A nanobody against a clostridial SCP domain

The starting design was a nanobody that sat with its CDR2 and CDR3 loops against an SCP domain-containing protein from Clostridium sp. BL8. All structures and outcomes here came from computer prediction, not measurement, and real binding may differ.

Target: MPANPNNKSFVYLDTVEKEILTYVNQERANAGLKPLTWEENMRPVARYKSNNMLQYNYFEHNTPSLNNASPMDLATKYFKYNTNGYGENIFYSQGYPEGTTTAKYLVDQWMNSPGHRANILNASWTKMSAGVVFSSQGNYVYATQHFSVN

Starting nanobody: QVQLVESGGGSVQAGGSLRLSCAASGYTFSTNLVGWFRQAPGKEREGVAALFARFGKTYYADSVKGRFTVSLDNAKNTVYLQMNSLKPEDTALYYCAAPRFSDDDLGNPESYYYWGQGTQVTVSA

Here is the predicted structure of the unmutated complex.
């Protein structure tokens, strides 16, 4: 399991991470799709990605410090999570008070973005997890939502 | 409240140059995504250029690559679009825009929420 630098302090928003599934499943139900199930084995991958973006100051799907690993490679190669399909939505904000970024806010913003909405509403996914970090050193939020198949 | 104001539009002959400006209040360009878009008469709004300065990212449409450059004056919280080697096909109403949250689809107008009023660029043959 890869490590992150610890140059910027942060907290995981544990409750927000779990609540994302609730709002995702509301949106999926509204679209006539099966609900996703929470996969705790994906949570370390999503948390790693959010913290990695914070510590290395970037915002993109590939992970530069791990040979530009795709989200799929991050999960399967570095975290040994076994799957044949992996999807990712990411989120960034700066300068808002702690507590501003709720799970409902995250899901609403992703649903207002065509590419992110297409991931949430993809019928092929069966599992989801999330990792959300807040850093009081600038009030940064990075959030990562991961999807997989059985 | 986010407000975006474009300026610097005008008329120029083909081959000429213009620099557009976008000033913002309630939105910080050094840490947040900003995009330039254009709409010619009878056409849909299209992405021209974008800057995500915090992450060192830029976007340019294929039709403007090598001719247009986006830059930021952080002290003035103002983004510029330097337009060189202008062509009649560049004639359009140019907008600067900002998303509600920063998106990784830099050139897609559907990902942007706040829009300026636009500044007209006219390039004559």
């Amino acid at each position: 399991m890869p490590a992150n630098p610890n140059n910027k302090s942060f907290v995981y928003l544990d409750t927000v991470e779990k609540e994302i599934l609730t709002y995702v499943n509301q949106e999926r139900a509204n679209a006539g799709l099966k609900p996703l199930t929470w996969e705790e084995n994906m949570r370390p991958v999503a948390r790693y990605k959010s913290n990695n973006m914070l510590q290395y100051n970037y915002f993109e799907h590939n992970t530069p410090s791990l040979n530009n690993a795709s989200p799929m490679d991050l999960a399967t190669k570095y975290f040994k999570y076994n799957t044949n399909g992996y999807g990712e939505n990411i989120f960034y904000s700066q300068g808002y008070p702690e507590g501003t970024t709720t799970a409902k806010y995250l899901v609403d913003q992703w649903m207002n973005s065509p590419g992110h909405r297409a991931n949430i509403l993809n019928a092929s996914w069966t599992k989801m997890s999330a990792g959300v970090v807040f850093s009081s050193q600038g009030n940064y939020v990075y959030a990562t939502q991961h999807f997989s198949v059985n | 409240q986010v407000q975006l104001v474009e300026s610097g539009g005008g008329s120029v002959q083909a081959g000429g140059s213009l620099r557009l400006s976008c000033a913002a209040s309630g939105y910080t360009f050094s840490t947040n995504l900003v995009g330039w878009f254009r709409q010619a008469p009878g056409k849909e709004r299209e992405g021209v250029a974008a800057l995500f300065a915090r992450f060192g990212k830029t976007y340019y449409a294929d039709s403007v690559k090598g001719r247009f450059t986006v830059s930021l004056d952080n002290a003035k919280n103002t983004v510029y679009l330097q337009m060189n080697s202008l062509k009649p096909e560049d004639t359009a109403l140019y907008y600067c825009a900002a998303p509600r949250f920063s998106d990784d689809d830099l050139g897609n107008p559907e990902s942007y929420y706040y829009w300026g009023q636009g500044t007209q660029v006219t390039v004559s043959a």

Residues are numbered sequentially along each chain, not by an antibody scheme. In the binder's CDR2, F52 and F55 lay on the target's F59 and Y92, while R54 and K57 added hydrogen bonds. In CDR3, F101 rested on target F91 and Q109, and D103 and D104 hydrogen-bonded to target S113 and H61, respectively. From CDR1, T31 reached target Y92 and Q94.

1. The first mutant combined L33->P in CDR1 with F101->I, L106->W and E110->D in CDR3, and its predicted binding was stronger than the starting design's. Binder positions 33 and 106 made no steady target contact before or after. I101 kept the phenylalanine's contacts with target F91 and Q109, while the shorter D110 only grazed target P114. Binder R54 left target Y140 and hydrogen-bonded to Q94. No single edit could be credited, and all four were carried forward.

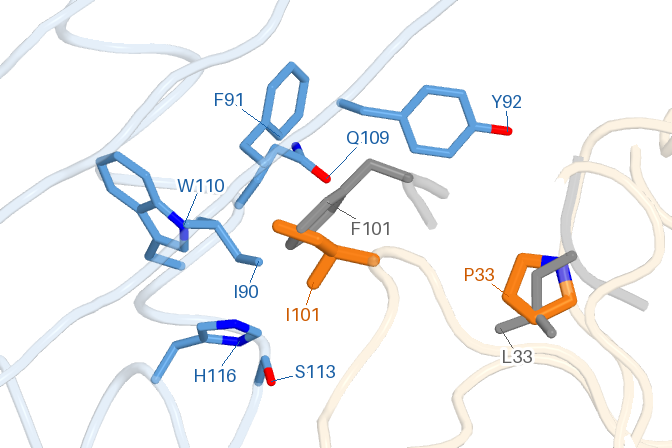
F101->I and L33->P, with target residues including F91, Y92 and Q109; old side chains are gray, new ones orange and the target's residues blue. The close-ups each come from a single predicted structure, whose polar contacts are dashed; the text goes by what most predictions agree on, which may be fewer bonds.

2. Making F55->Y in CDR2 with I101->L, D103->N and D110->N in CDR3 brought a large loss of predicted affinity. The mutant could not be placed reliably on the target. The edits added a hydroxyl to the closely packed F55 ring and removed the charge from D103, which had hydrogen-bonded to target S113 and the G115 backbone. Either might have hurt, but the four edits could not be separated.

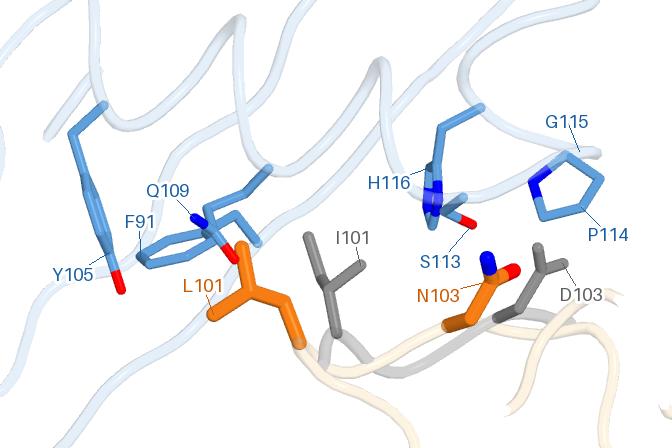
I101->L and D103->N, laid onto the earlier design's pose, with target F91, Q109, S113, G115 and H116.

3. With S102->M in CDR3, affinity probably rose far above that of the best design so far. The serine had brushed target F59 and H116, and the methionine brushed only H116, while binder S111 settled against target P114. These contacts hardly explained so large a gain; perhaps methionine helped to shape the loop. The edit was kept.

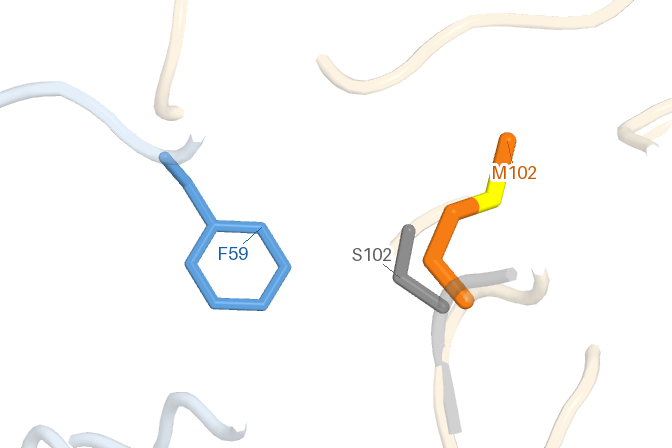
S102->M, with target F59.

4. Carrying F55->V in CDR2, the binder was predicted to be badly impaired in binding relative to the best design so far. The phenylalanine had nestled among target N57, Y58, F59, Y92 and Y142, and with valine no convincing pose emerged. A small branched side chain probably could not replace a broad, flat ring in this largely aromatic patch.

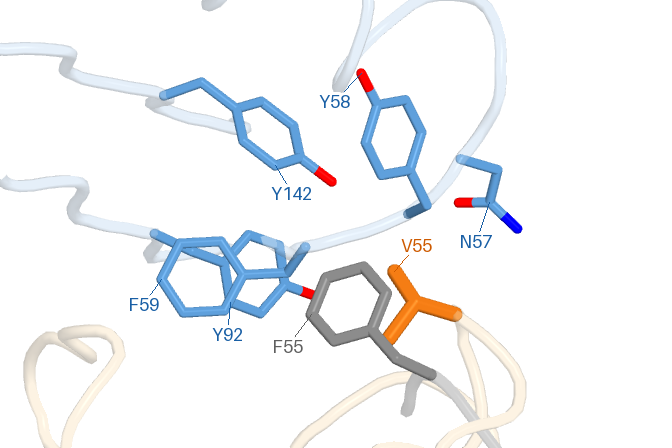
F55->V, with target N57, Y58, F59, Y92 and Y142.

5. The modeled complex suggested that M102->T greatly loosened binding compared with the best design so far. Threonine leaned on target F59, where methionine had only skimmed H116. Some contacts formed elsewhere, but binder K57 and D103 lost their hydrogen bonds to the backbone of target F59 and G115, respectively. Serine had also fared much worse than methionine, so a short polar residue here may support the surrounding interface poorly.

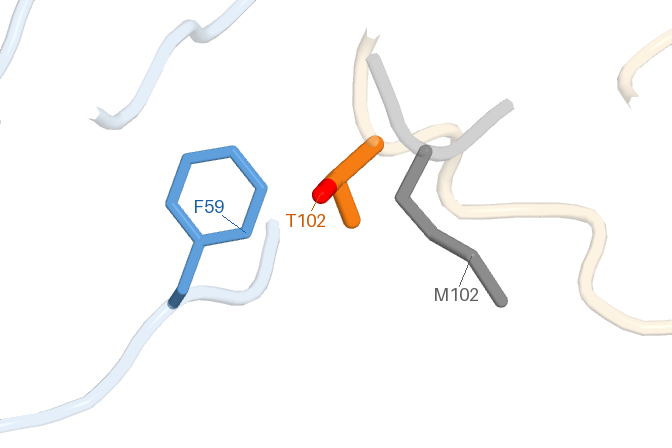
M102->T, with target F59.

6. With R54->W in CDR2 and M102->L, D103->W and N108->Y in CDR3, the complex was likely far looser than with the best design so far. No dependable pose was found. Binder R54 had hydrogen-bonded to target N57, Y92 and Q94, and D103 to target S113 and G115, whereas M102 and N108 had made only glancing contact. Bulky tryptophans were unlikely to reproduce those bonds, though no one edit could be blamed.

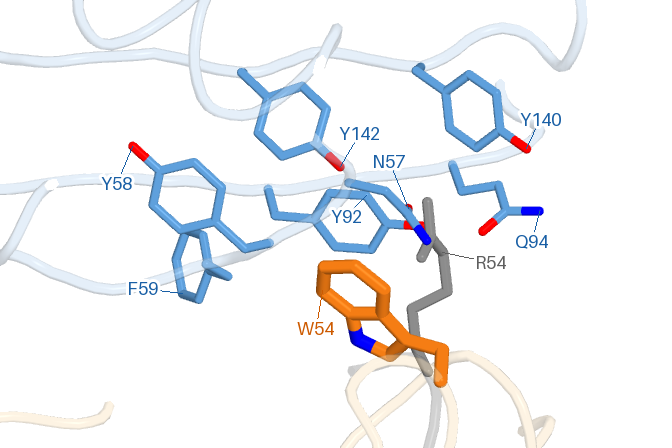
R54->W, laid onto the earlier design's pose, with target residues including N57, Y92 and Q94.

7. In the F52->L mutant, predicted binding was weaker than in the best design so far. This CDR2 ring had rested on target F59; leucine met target Y92 instead, and binder K57 lost its hydrogen bond to the F59 backbone. The ring probably helped hold CDR2 against that target loop in a way that hydrophobicity alone could not.

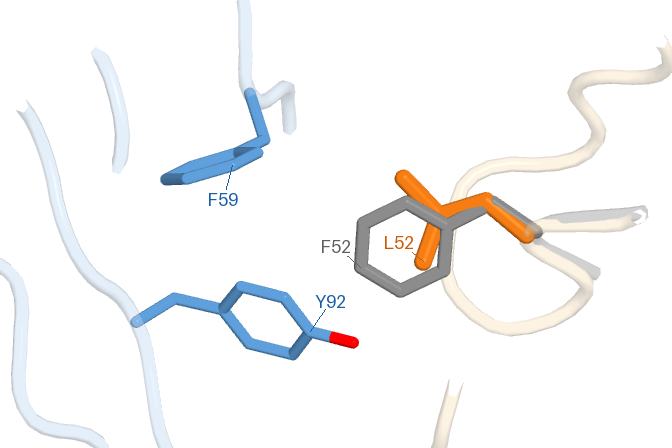
F52->L, with target F59 and Y92.

8. R100->N, in CDR3, gave a steep drop in predicted affinity. The arginine had lain against Q109 in the target's helix, which asparagine scarcely reached, and binder S111 came off target P114. Arginine's long side chain seemed useful here for packing, since it had shown no salt bridge.

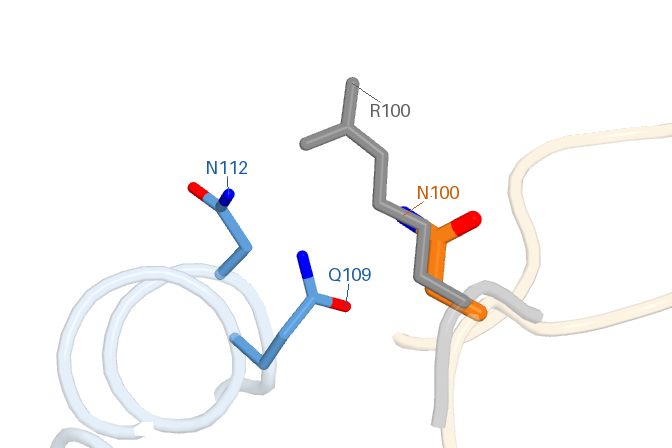
R100->N, with target Q109 and N112.

9. With F52->G in CDR2 and R100->Q, D110->W and S111->G in CDR3, affinity probably sank far below that of the best design so far. The mutant had no trustworthy pose. Binder F52 had packed on target F59 and R100 on target Q109, while D110 and S111 had lain by target P114. Given the earlier single edits, positions 52 and 100 were plausible culprits, but this mutant could not settle that.

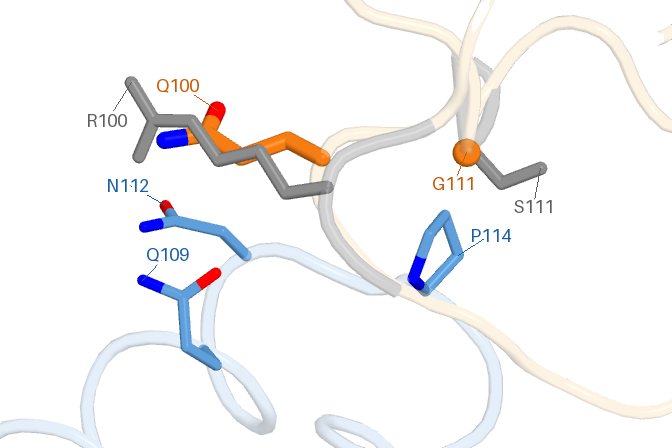
R100->Q and S111->G, laid onto the earlier design's pose, with target Q109, N112 and P114.

10. Carrying D103->E, the binder was expected to bind less well than the best design so far. Glutamate kept the hydrogen bonds to target S113 and the G115 backbone, and added packing on H116. However, binder I101 lost touch with target S113, and binder S111 with target P114. The extra methylene may have preserved the bonds at the cost of nudging CDR3 aside.

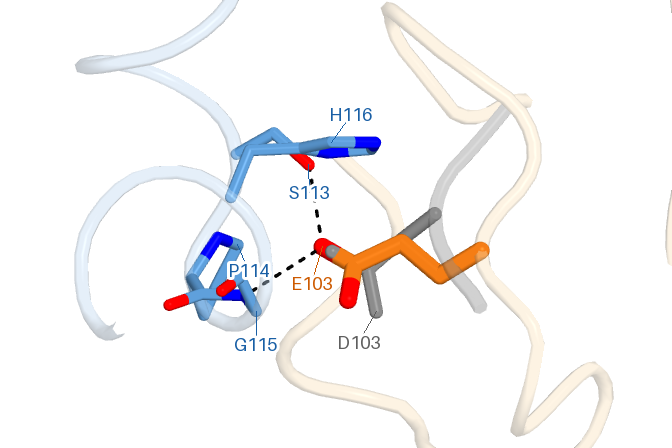
D103->E, with target S113, P114, G115 and H116.

11. Modeling suggested that I101->L left binding about where it stood in the best design so far. Isoleucine had packed on target F91, Q109, W110, S113 and H116, and leucine retained all but S113. This pocket between strand and helix apparently accepted either hydrophobic shape. With no clear gain, isoleucine stayed.

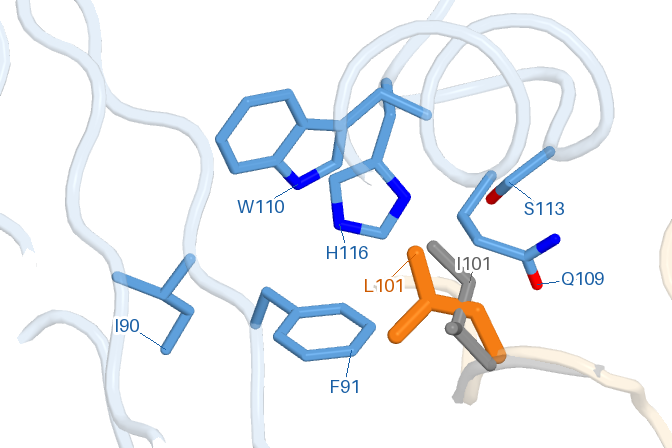
I101->L, with target F91, Q109, W110, S113 and H116.

12. The complex bearing R100->T was likely looser than that of the best design so far. Threonine only grazed target Q109, and binder I101, D104 and S111 lost packing on target S113, H61 and P114, respectively. The penalty was smaller than with asparagine, but both results suggested that this position needed reach.

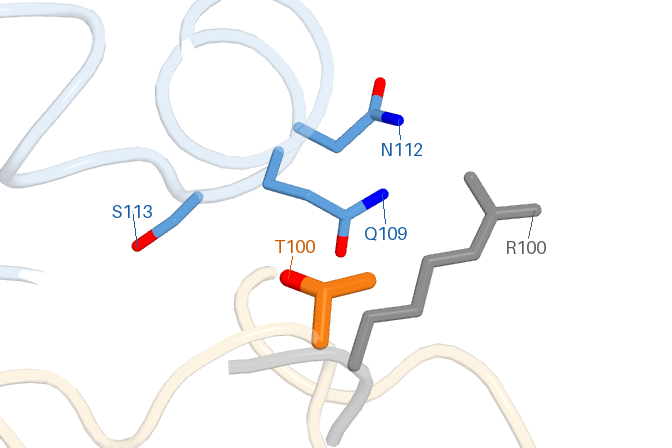
R100->T, with target Q109, N112 and S113.

13. In the D104->Q mutant, computed binding was weaker than in the best design so far. Like aspartate, glutamine hydrogen-bonded to target H61 and packed against it, so the contacts did not explain the loss. A short, charged side chain may simply have been a better partner for the histidine.

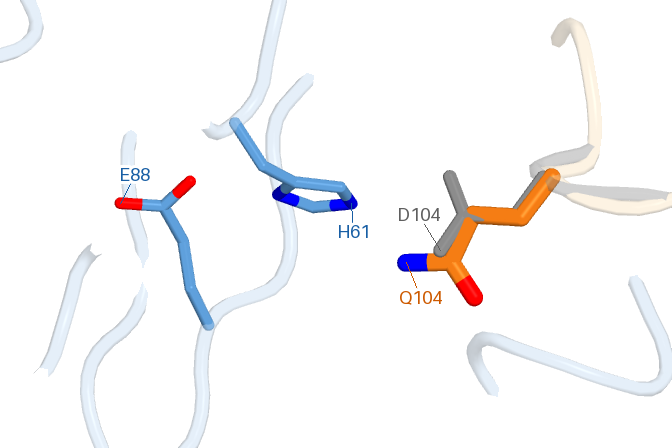
D104->Q, with target H61 and E88.

14. F55->I led to a large fall in predicted affinity. Where phenylalanine had fitted among target N57, Y58, F59, Y92 and Y142, isoleucine yielded no reliable pose. It was larger than valine and strongly hydrophobic, which strengthened the inference that this patch needed the ring.

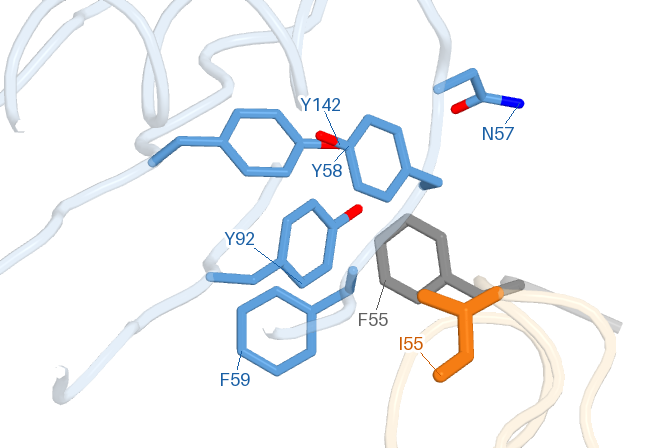
F55->I, laid onto the earlier design's pose, with target N57, Y58, F59, Y92 and Y142.

15. With D103->L, affinity probably fell below that of the best design so far. The hydrogen bonds to target S113 and G115 vanished, and the pose shifted, putting leucine against target F91, Q109, W110 and H116, where binder I101 had sat. Binder F52 left target F59, and R54 traded target Q94 for Y140, coming near the like-charged target K8. Aspartate had probably helped fix the loop's position.

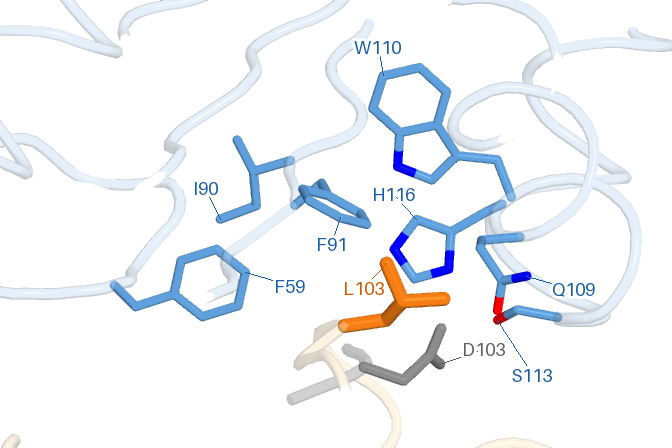
D103->L, with the old binder laid onto the new pose and target residues including F91, Q109, W110 and H116.

16. Carrying S111->G in CDR3, the binder was predicted to be improved in binding over the best design so far. Serine had packed on target P114, which glycine hardly touched, and binder I101 lost contact with target W110 and S113. The contacts did not account for the gain; glycine may have allowed a more comfortable backbone shape. This edit, earlier part of an unsuccessful combination, was kept.

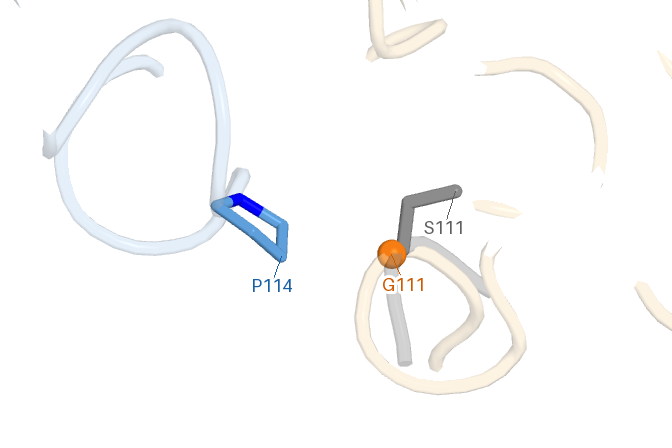
S111->G, with target P114.

That mutant was the best design overall, with a confidently modeled interface and predicted binding far stronger than at the start. It carried L33->P, F101->I, S102->M, L106->W, E110->D and S111->G.

Final nanobody: QVQLVESGGGSVQAGGSLRLSCAASGYTFSTNPVGWFRQAPGKEREGVAALFARFGKTYYADSVKGRFTVSLDNAKNTVYLQMNSLKPEDTALYYCAAPRIMDDDWGNPDGYYYWGQGTQVTVSA

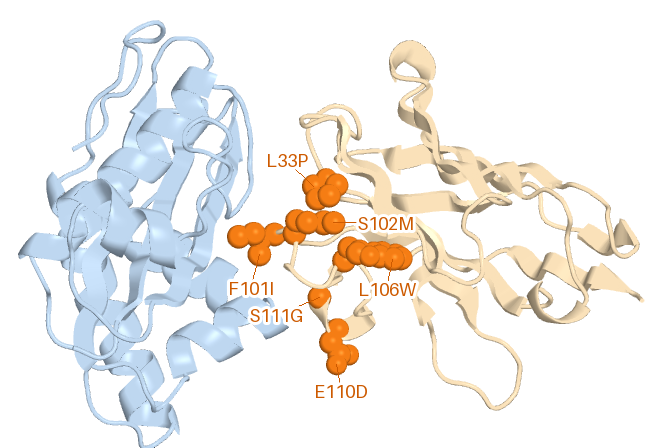
The final complex, with the target pale blue, the binder pale orange and the side chains that differ from the start as orange spheres.

So what did this target want? In CDR2, the predictions favored phenylalanine at 55, in the patch around target Y58, F59, Y92 and Y142, and at 52, against target F59. Beside them, binder R54 hydrogen-bonded to target N57, Y92 and Q94, and K57 formed a salt bridge with target E60, though neither was tested alone.

In CDR3, the predictions favored isoleucine or leucine at 101 against target F91, the long arginine at 100, and aspartates at 103 and 104, facing target S113 and G115 and target H61, respectively. They also favored methionine at 102 and glycine at 111, despite little direct contact. They argued against aliphatic replacements for the CDR2 rings, short polar residues at 100 or 102, and longer or uncharged substitutes for those two aspartates.